The target was a Roadblock/LAMTOR2 domain-containing protein from Actinomycetes.

Target sequence: MDRLLDSPGVVGVALVDAVTGLTYATAGDAAAAGTGVECSDLATLISERLGAAGAEGELESVVMTSRHRHQVLFCVDRSAGDPLLLAAGLDRDRANVALALRSLGDRVREVLA

Starting minibinder sequence: SPHDFEVEIKWGGSTLSDLPALGNKREALEELREAADEDPEAKREYEELKRFIGKEVAEIKARAIAFLLDVLRSQ

Predicted structure:
């Protein structure tokens, strides 16, 4: 988890159970990632609404941008157990979102491998 | 203000900034659009589906902005 902070501008991260909202691990400022329940609720809302609308596929990521922050939910599937969410708060002045998402995804997949 | 916030959703390998990005809904929209010139019922269905998808995406983005604001207030 601490290696997720190596990407420039990452303020805090949390690994969350997408179904239950249980936070498995955090690094940096965990408040900047959002609570596990709020992350799970948002991901569930999006998946249920787009699924009901007939969208084929699955939620992969949500990026929410304000003046000074990016907030990211990145969906991570695994072969057994509930799907996971990688939640991250990013400093917009220091982060490149596309690079941060790639780095965060690669690091999480290494941990789960 | 609404101009200060952006939400980008990736679903099924596509970004949901466009209505056609909804997978099988994209294909349905294309089929209805092609039929719409000669079939008034297909035209009506096309417009209804397009409106429905647009409303769902807008509501989802509003909820994501509310989530972001809650995170920012907790800091």
């Amino acid at each position: 988890m601490d290696r997720l902070l190596d990407s420039p501008g990452v303020v805090g991260v949390a690994l969350v159970d997408a179904v239950t909202g249980l936070t498995y691990a955090t690094a940096g400022d965990a408040a900047a990632a959002g609570t596990g329940v709020e992350c799970s609720d948002l991901a569930t809302l999006i998946s249920e609404r787009l699924g009901a609308a007939g969208a084929e596929g699955e939620l992969e990521s949500v990026v929410m941008t304000s003046r000074h922050r990016h907030q990211v939910l990145f969906c991570v599937d695994r072969s057994a157990g509930d799907p996971l969410l990688l939640a991250a708060g990013l400093d917009r002045d220091r982060a490149n979102v596309a690079l941060a998402l790639r780095s965060l995804g690669d690091r999480v997949r290494e941990v789960l491998a | 203000s609404p101009h200060d916030f952006e939400v980008e959703i990736k679903w099924g390998g596509s970004t949901l900034s466009d209505l056609p990005a909804l997978g099988n809904k994209r294909e349905a929209l294309e089929e209805l659009r092609e039929a719409a010139d000669e079939d008034p019922e297909a035209k009506r269905e096309y417009e209804e589906l397009k409106r429905f998808i647009g409303k769902e995406v807008a509501e989802i983005k509003a909820r994501a902005i509310a989530f972001l604001l809650d995170v920012l207030r907790s800091q």

Every structure and binding effect described here was predicted by computation, not measured.

## Round 1

Val7Ile + Ala58Lys amounted to a predicted downgrade to binding. Val7, on the binder's first strand, had packed against target Met64, and the longer isoleucine also reached target Val62. Binder position 58, in the third helix, made no lasting contact as either residue. Nearby packing shifted, with binder Ala64 losing target Leu42 and binder Leu72 losing target Arg69, so the extra bulk may have disturbed the fit. The starting design remained the parent sequence.

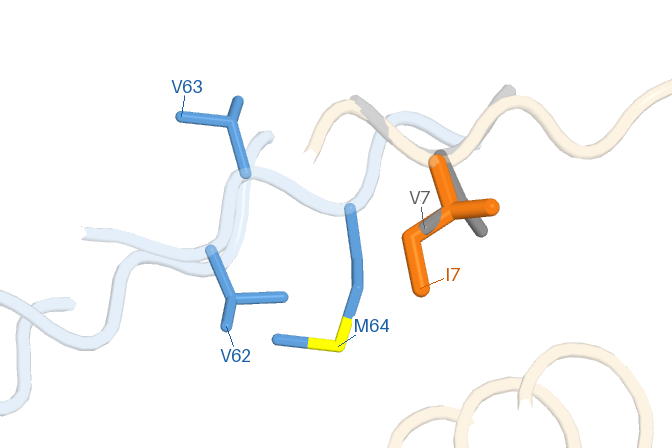
Val7Ile beside target Val62, Val63 and Met64, with the old side chain in gray, the new one in orange and target residues in blue. Throughout, dashed lines are the polar contacts of just the one model drawn; the text goes by what most predictions agree on, which may be fewer bonds.

## Round 2

Val7Ile + Arg73Leu was predicted to be detrimental to binding relative to the parent sequence, and was dropped. Ile7 again reached target Val62, while position 73, in the binder's third helix, stayed off the interface. As before, binder Phe5 moved from target Ser66 to Met64, and binder Ala64 lost target Leu42. The repeated rearrangement pointed to the shared isoleucine.

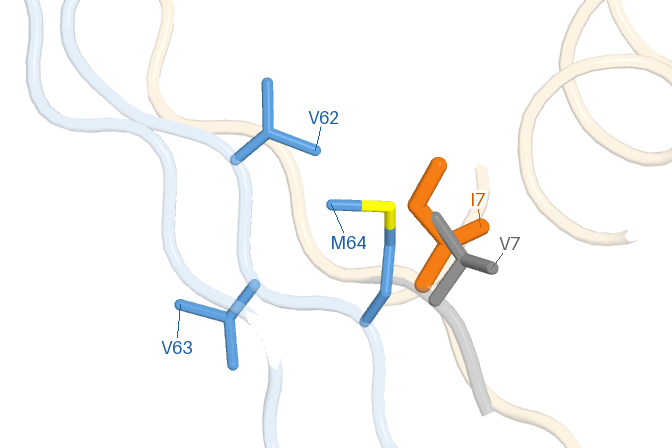
Val7Ile near target Val62, Val63 and Met64.

## Round 3

For Phe5Met + Glu59Arg, the computed binding outlook was about neutral. Methionine took over phenylalanine's packing on target Ser66, just before the binder's first strand. In the binder's third helix, Arg59 replaced a salt bridge to target Arg49 with neighboring positive charges. Either that bridge contributed little or the methionine offset its loss. The parent sequence was kept.

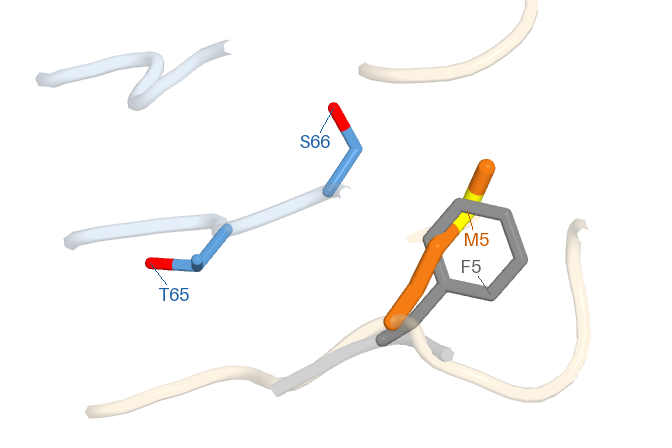
Phe5Met next to target Thr65 and Ser66.

## Round 4

Making Ile9Met + Ala64Ile sent predicted binding far down, and neither was kept. Ile9, on the binder's first strand, had rested on target Ile46, and Ala64, in its third helix, had fitted against target Leu42 and Met64. The variant could not be placed reliably on the target. A branched side chain may have overfilled the alanine's space, though the flexible methionine could also have been responsible.

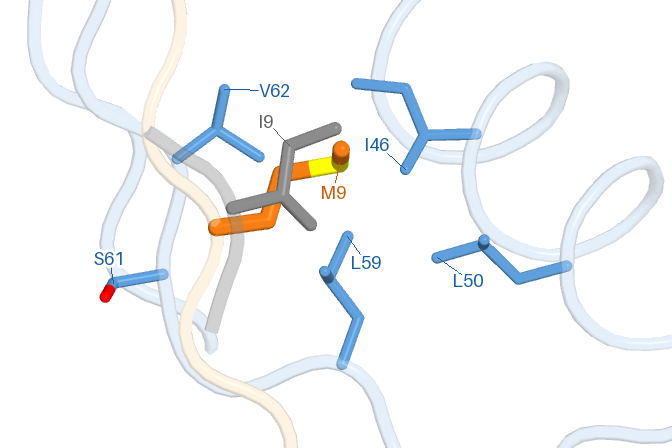
Ile9Met among target Ile46, Leu50, Leu59, Ser61 and Val62.

## Round 5

With Lys10Ile + Phe67Trp, the modelled complex seemed more loosely bound, so the parent sequence stood. Ile10 preserved the binder strand's backbone hydrogen bonds to target Glu60 and Ser61, but could not form lysine's salt bridge to Glu60. In the binder's third helix, Trp67 kept phenylalanine's packing on target Glu38, Cys39, Leu42 and Met64, reached Gln71 and Leu73, and hydrogen-bonded to the Glu38 backbone. The larger footprint may have failed to repay the lost charge pair, or the ring may itself have been too bulky.

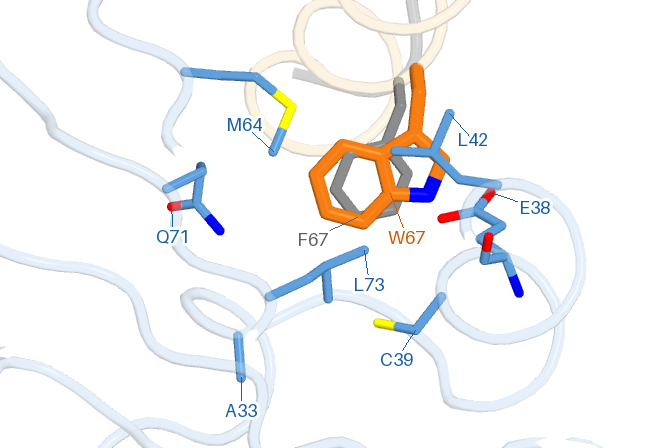
Phe67Trp among target Glu38, Cys39, Leu42, Met64, Gln71 and Leu73.

## Round 6

Lys10Arg + Gly23Tyr counted as a predicted upgrade to binding and became the parent sequence. Arg10 retained both the backbone pairing and the salt bridge to target Glu60, and its broad guanidinium group is well suited to a carboxylate. Gly23, in the binder's first helix, had only grazed target Glu56, and tyrosine made no lasting contact there. Replacing glycine may have steadied that helix, but the contacts did not show which substitution helped.

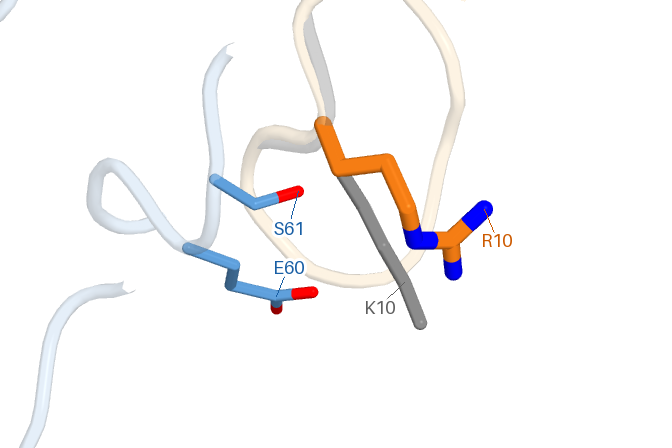
Lys10Arg beside target Glu60 and Ser61.

## Round 7

Ser14Gly + Lys61Val was expected to be highly detrimental to binding relative to the parent sequence, and was discarded. Neither binder position held a stable contact with the target before or after, so the contacts did not explain the drop. Glycine could have loosened the loop after the first strand, and valine, a poor helix former, could have destabilized the third helix.

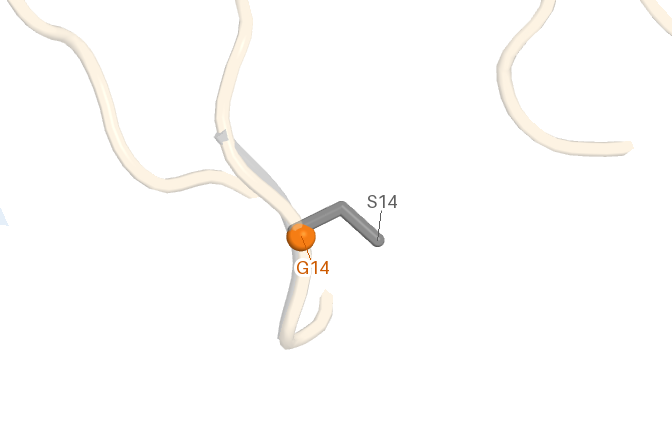
Ser14Gly, with no target residue close enough to be drawn.

## Round 8

The predicted binding outlook for Val7Ile + Arg26Pro was negative, leaving the parent sequence unchanged. This time binder Ile7 packed only on target Met64, as valine had. Position 26, in the loop after the binder's first helix, stayed clear of the target, though proline would have constrained its backbone. The contacts offered no explanation, but isoleucine at position 7 had now fared worse alongside three different substitutions.

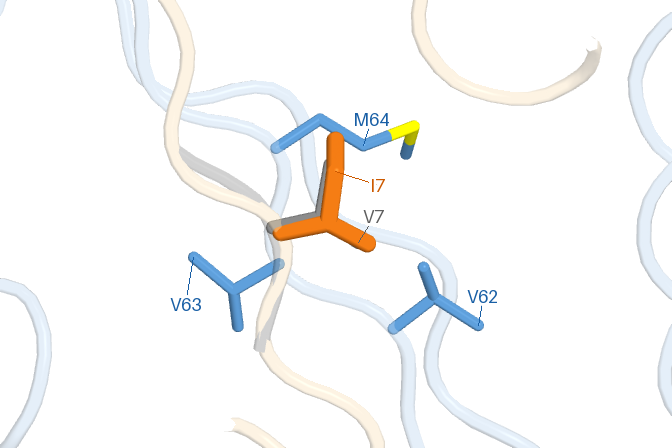
Val7Ile alongside target Val62, Val63 and Met64.

## Round 9

Introducing Glu6Met + Arg26Met raised predicted binding, and both entered the parent sequence. Binder position 6 kept its backbone hydrogen bond to target Thr65. Where Arg26 had made no lasting contact, methionine packed on target Ala53 and Ala55, small nonpolar residues that suit a flexible hydrophobic partner. Binder Lys25 also gained a backbone pairing with target Glu56, and binder Gln75 a hydrogen bond to the backbone of target Ala31. Met26 was the likelier source of the gain, though it was not tested alone.

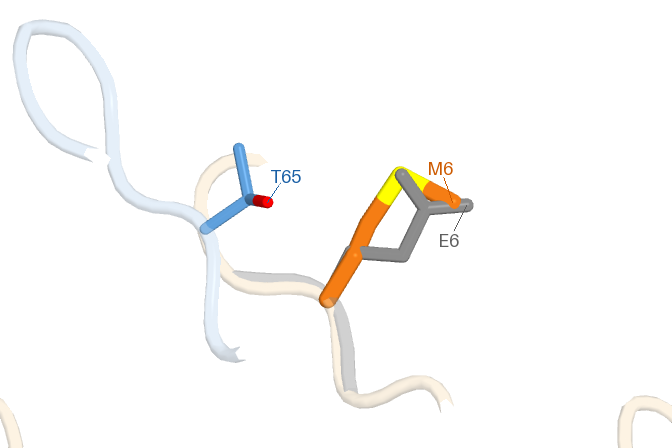
Glu6Met next to target Thr65.

## Round 10

With Ser14Gly + Pro20Thr, the complex seemed far more loosely bound in the prediction, and the pair was set aside. Neither the loop position nor position 20, in the binder's first helix, engaged the target in either form, yet binder Met26 lost its packing on target Ala55. Both large drops involving Gly14 suggested that serine helped shape the loop, although losing a rigid proline could also have mattered.

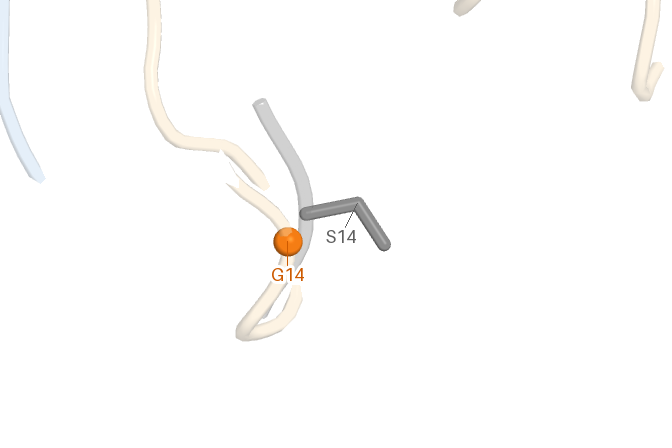
Ser14Gly, shown without target residues because none lay near enough.

## Round 11

Met6Glu + Leu69Ile was an upgrade to predicted binding and was carried forward. Restoring the binder's original glutamate left the backbone bond to target Thr65 intact, and showed that Met6 was not needed for the lead over earlier designs. Position 69, in the binder's third helix, had no lasting target contact as leucine or isoleucine. Binder Glu56 gained packing on target Arg49, while binder Gln75 lost its bond to target Ala31. These small shifts did not clearly account for the improvement.

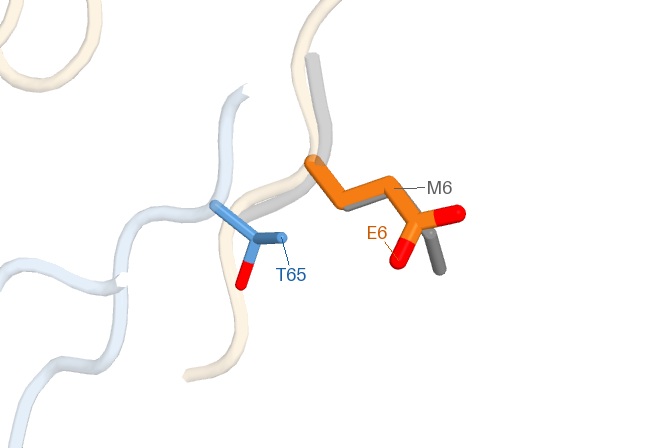
Met6Glu next to target Thr65.

## Round 12

Relative to the parent sequence, Gly12Asp + Glu59Arg was predicted to harm binding greatly, and was not retained. Gly12, just past the binder's first strand, paired through its backbone with target Glu58. Aspartate kept that bond, touched target Gly57 and added a backbone hydrogen bond to target Glu60, but also put a negative charge beside Glu60. Binder Arg59 again faced target Arg49, and binder Trp11 lost target Gly51. Since Glu59Arg had been tolerated in round 3, the aspartate was the stronger suspect.

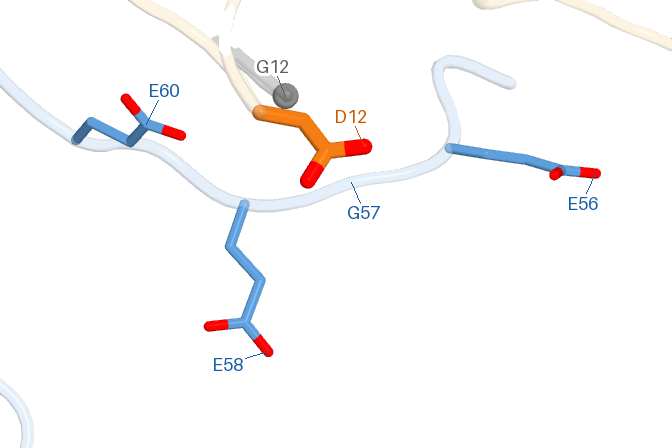
Gly12Asp near target Glu56, Gly57, Glu58 and Glu60.

## Round 13

For Arg10Leu + Ala64Leu, the computed binding outlook was strongly negative, and the parent sequence stayed. Binder Leu10 packed on target Glu60 and kept the backbone pairing, but gave up the salt bridge. Binder Leu64 reached target Ile46 and Val62 in addition to Leu42 and Met64. Meanwhile, binder Val7 lost target Met64 and binder Phe67 lost target Gln71, suggesting that the larger side chain displaced its neighbors.

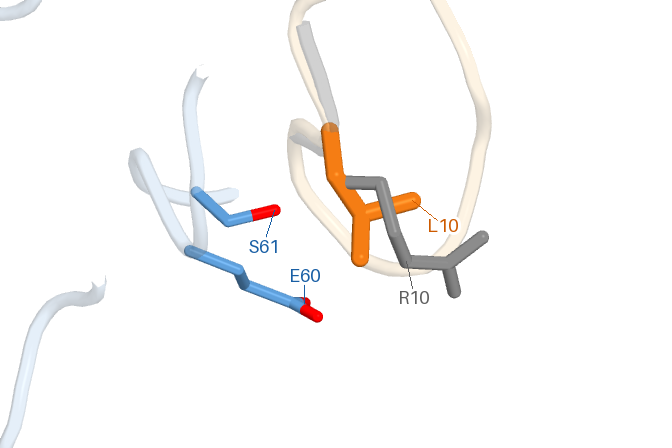
Arg10Leu beside target Glu60 and Ser61.

## Round 14

Making Ile60Ser + Val71Leu lowered predicted binding sharply, so both were rejected. In the binder's third helix, Ile60 had covered target Ile46, Arg49 and Leu50, and Val71 had rested on target Ala32 and Gln71. No dependable bound arrangement emerged for the variant. A small polar serine probably left the hydrophobic patch poorly covered, and leucine may have added crowding farther along the helix.

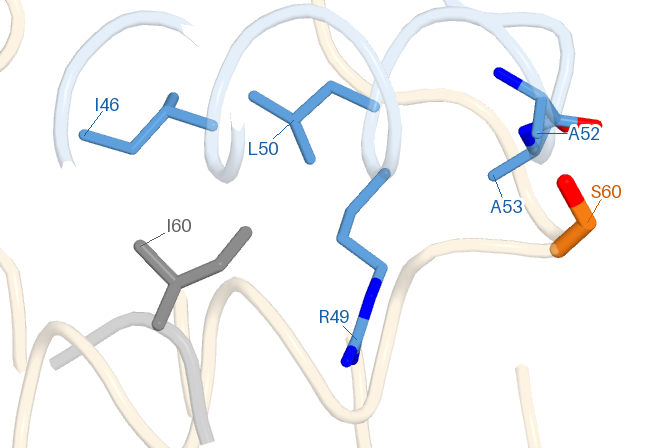
Ile60Ser, with the variant laid onto the earlier design's pose, near target Ile46, Arg49, Leu50, Ala52 and Ala53.

## Round 15

With Gly12Thr + Ile60Leu, the modelled complex seemed much more loosely bound, and the pair was dropped. Binder Thr12 kept the backbone pairing with target Glu58, added hydrogen bonds to Glu58 and Glu60, and touched target Gly57. Binder Leu60 retained isoleucine's contacts and reached target Leu45. However, binder Trp11 again lost target Gly51, and binder Lys25 lost target Ala55. Threonine is uncharged, so the resemblance to round 12 suggested a problem of space or backbone shape at position 12, though Leu60 could have contributed.

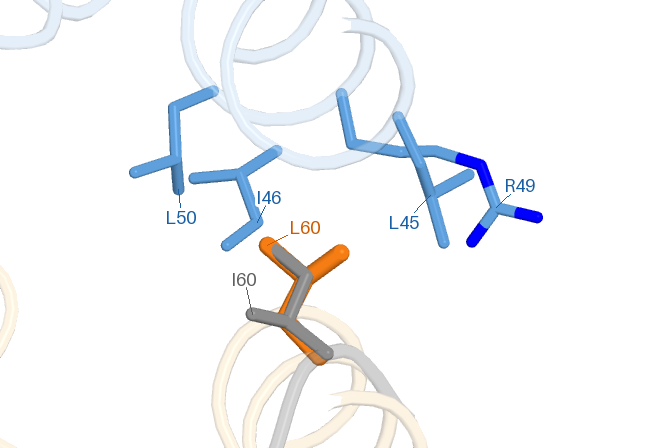
Ile60Leu against target Leu45, Ile46, Arg49 and Leu50.

## Round 16

Leu16Ala + Leu68Asn represented a large downgrade to predicted binding and was not adopted. Leu16, in a binder loop, had only brushed target Leu50, whereas Leu68, in the third helix, had packed on target Met64, Ser66 and Gln71. The prediction left the variant's position on the target uncertain. Asparagine was probably a poor match for the methionine, and shortening Leu16 may have weakened the binder's own core.

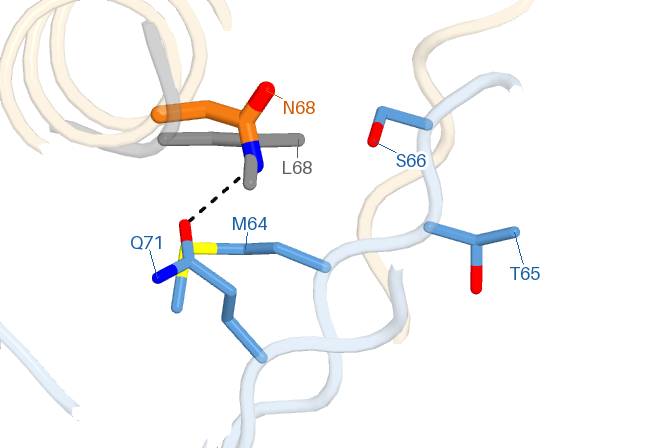
Leu68Asn near target Met64, Thr65, Ser66 and Gln71.

## Round 17

Gly12Arg + Ala64Gln was expected to be severely detrimental to binding relative to the parent sequence, which was kept. No reliable complex was obtained, so the new contacts were unknown. Binder Gly12 had paired with the backbone of target Glu58, and binder Ala64 had sat against target Leu42 and Met64. Arginine might have complemented the nearby target glutamates, but both substitutions enlarged apparently tight positions, and glutamine brought a polar group to a hydrophobic patch.

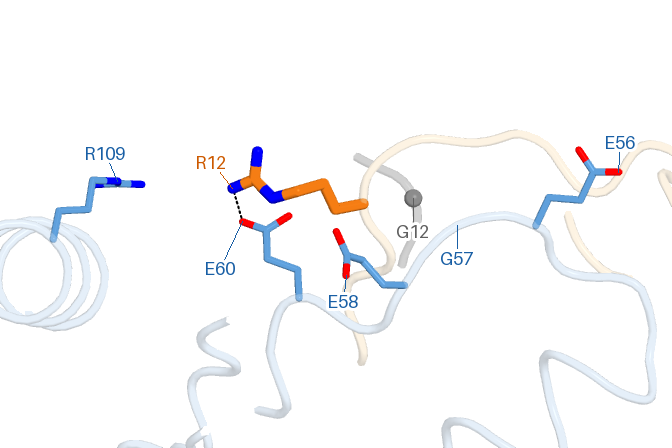
Gly12Arg near target Glu56, Gly57, Glu58, Glu60 and Arg109.

## Round 18

The modelled binding outlook for Glu8Val + Lys25Arg was negative, and neither was carried forward. Val8 preserved the binder strand's backbone bond to target Val63. At the end of the binder's first helix, Arg25 kept the backbone pairing with target Glu56 and added a hydrogen bond to that backbone, but lacked lysine's packing on target Ala55. Binder Glu56 also lost its packing on target Arg49. Those losses may have outweighed the new bond.

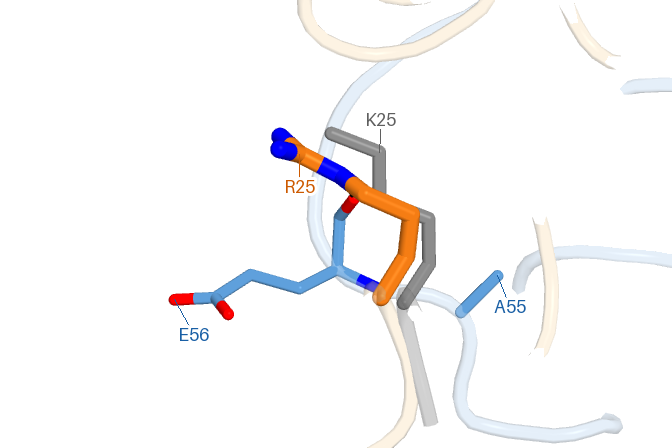
Lys25Arg beside target Ala55 and Glu56.

## Final design

The best design came from round 11 and carried Lys10Arg + Gly23Tyr + Arg26Met + Leu69Ile. It was predicted to bind far better than the start, with a confidently modelled interface.

Final sequence: SPHDFEVEIRWGGSTLSDLPALYNKMEALEELREAADEDPEAKREYEELKRFIGKEVAEIKARAIAFLIDVLRSQ

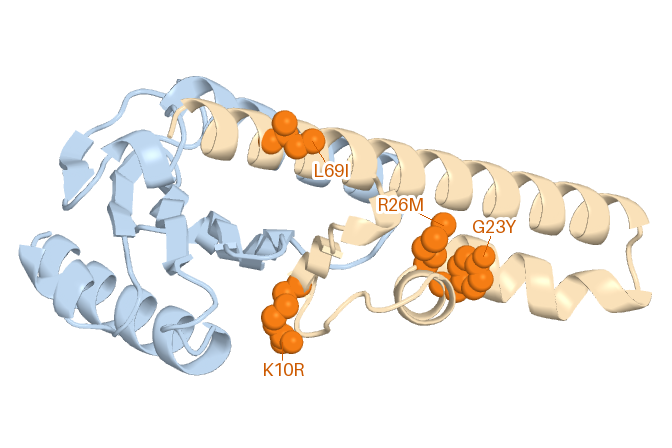
The final complex, with the target in pale blue, the binder in pale orange and the side chains that differ from the start as orange spheres.

## What the target wanted

The predictions favored a binder whose residues 6 to 12 paired through their backbone with the target between Glu58 and Thr65. Along that stretch, they favored Val7 on target Met64, Ile9 on target Ile46, a positive residue at position 10 for target Glu60, and Trp11 spread across target Ser47, Leu50, Gly51 and Ala55 to Leu59. Trp11 was never varied, so its importance was inferred from contacts. The binder's Met26 supplied further nonpolar packing on target Ala55.

The binder's third helix carried the rest of the interface. The favored side chains were Ile60 on target Ile46 and Leu50, a small Ala64 and an aromatic Phe67 on target Leu42 and Met64, and hydrophobic Leu68 and Val71 by target Gln71. Binder Glu56 and Glu59 formed salt bridges with target Arg49, although the latter appeared dispensable.

The predictions disfavored enlarging the binder's Val7, Gly12 or Ala64, placing glycine at position 14, removing the charge at position 10, and making position 60 or 68 polar. Substitutions always came in pairs, so each of these lessons was an inference. Extra contacts often accompanied weaker predicted binding, and preserving the existing close fit appeared to matter more.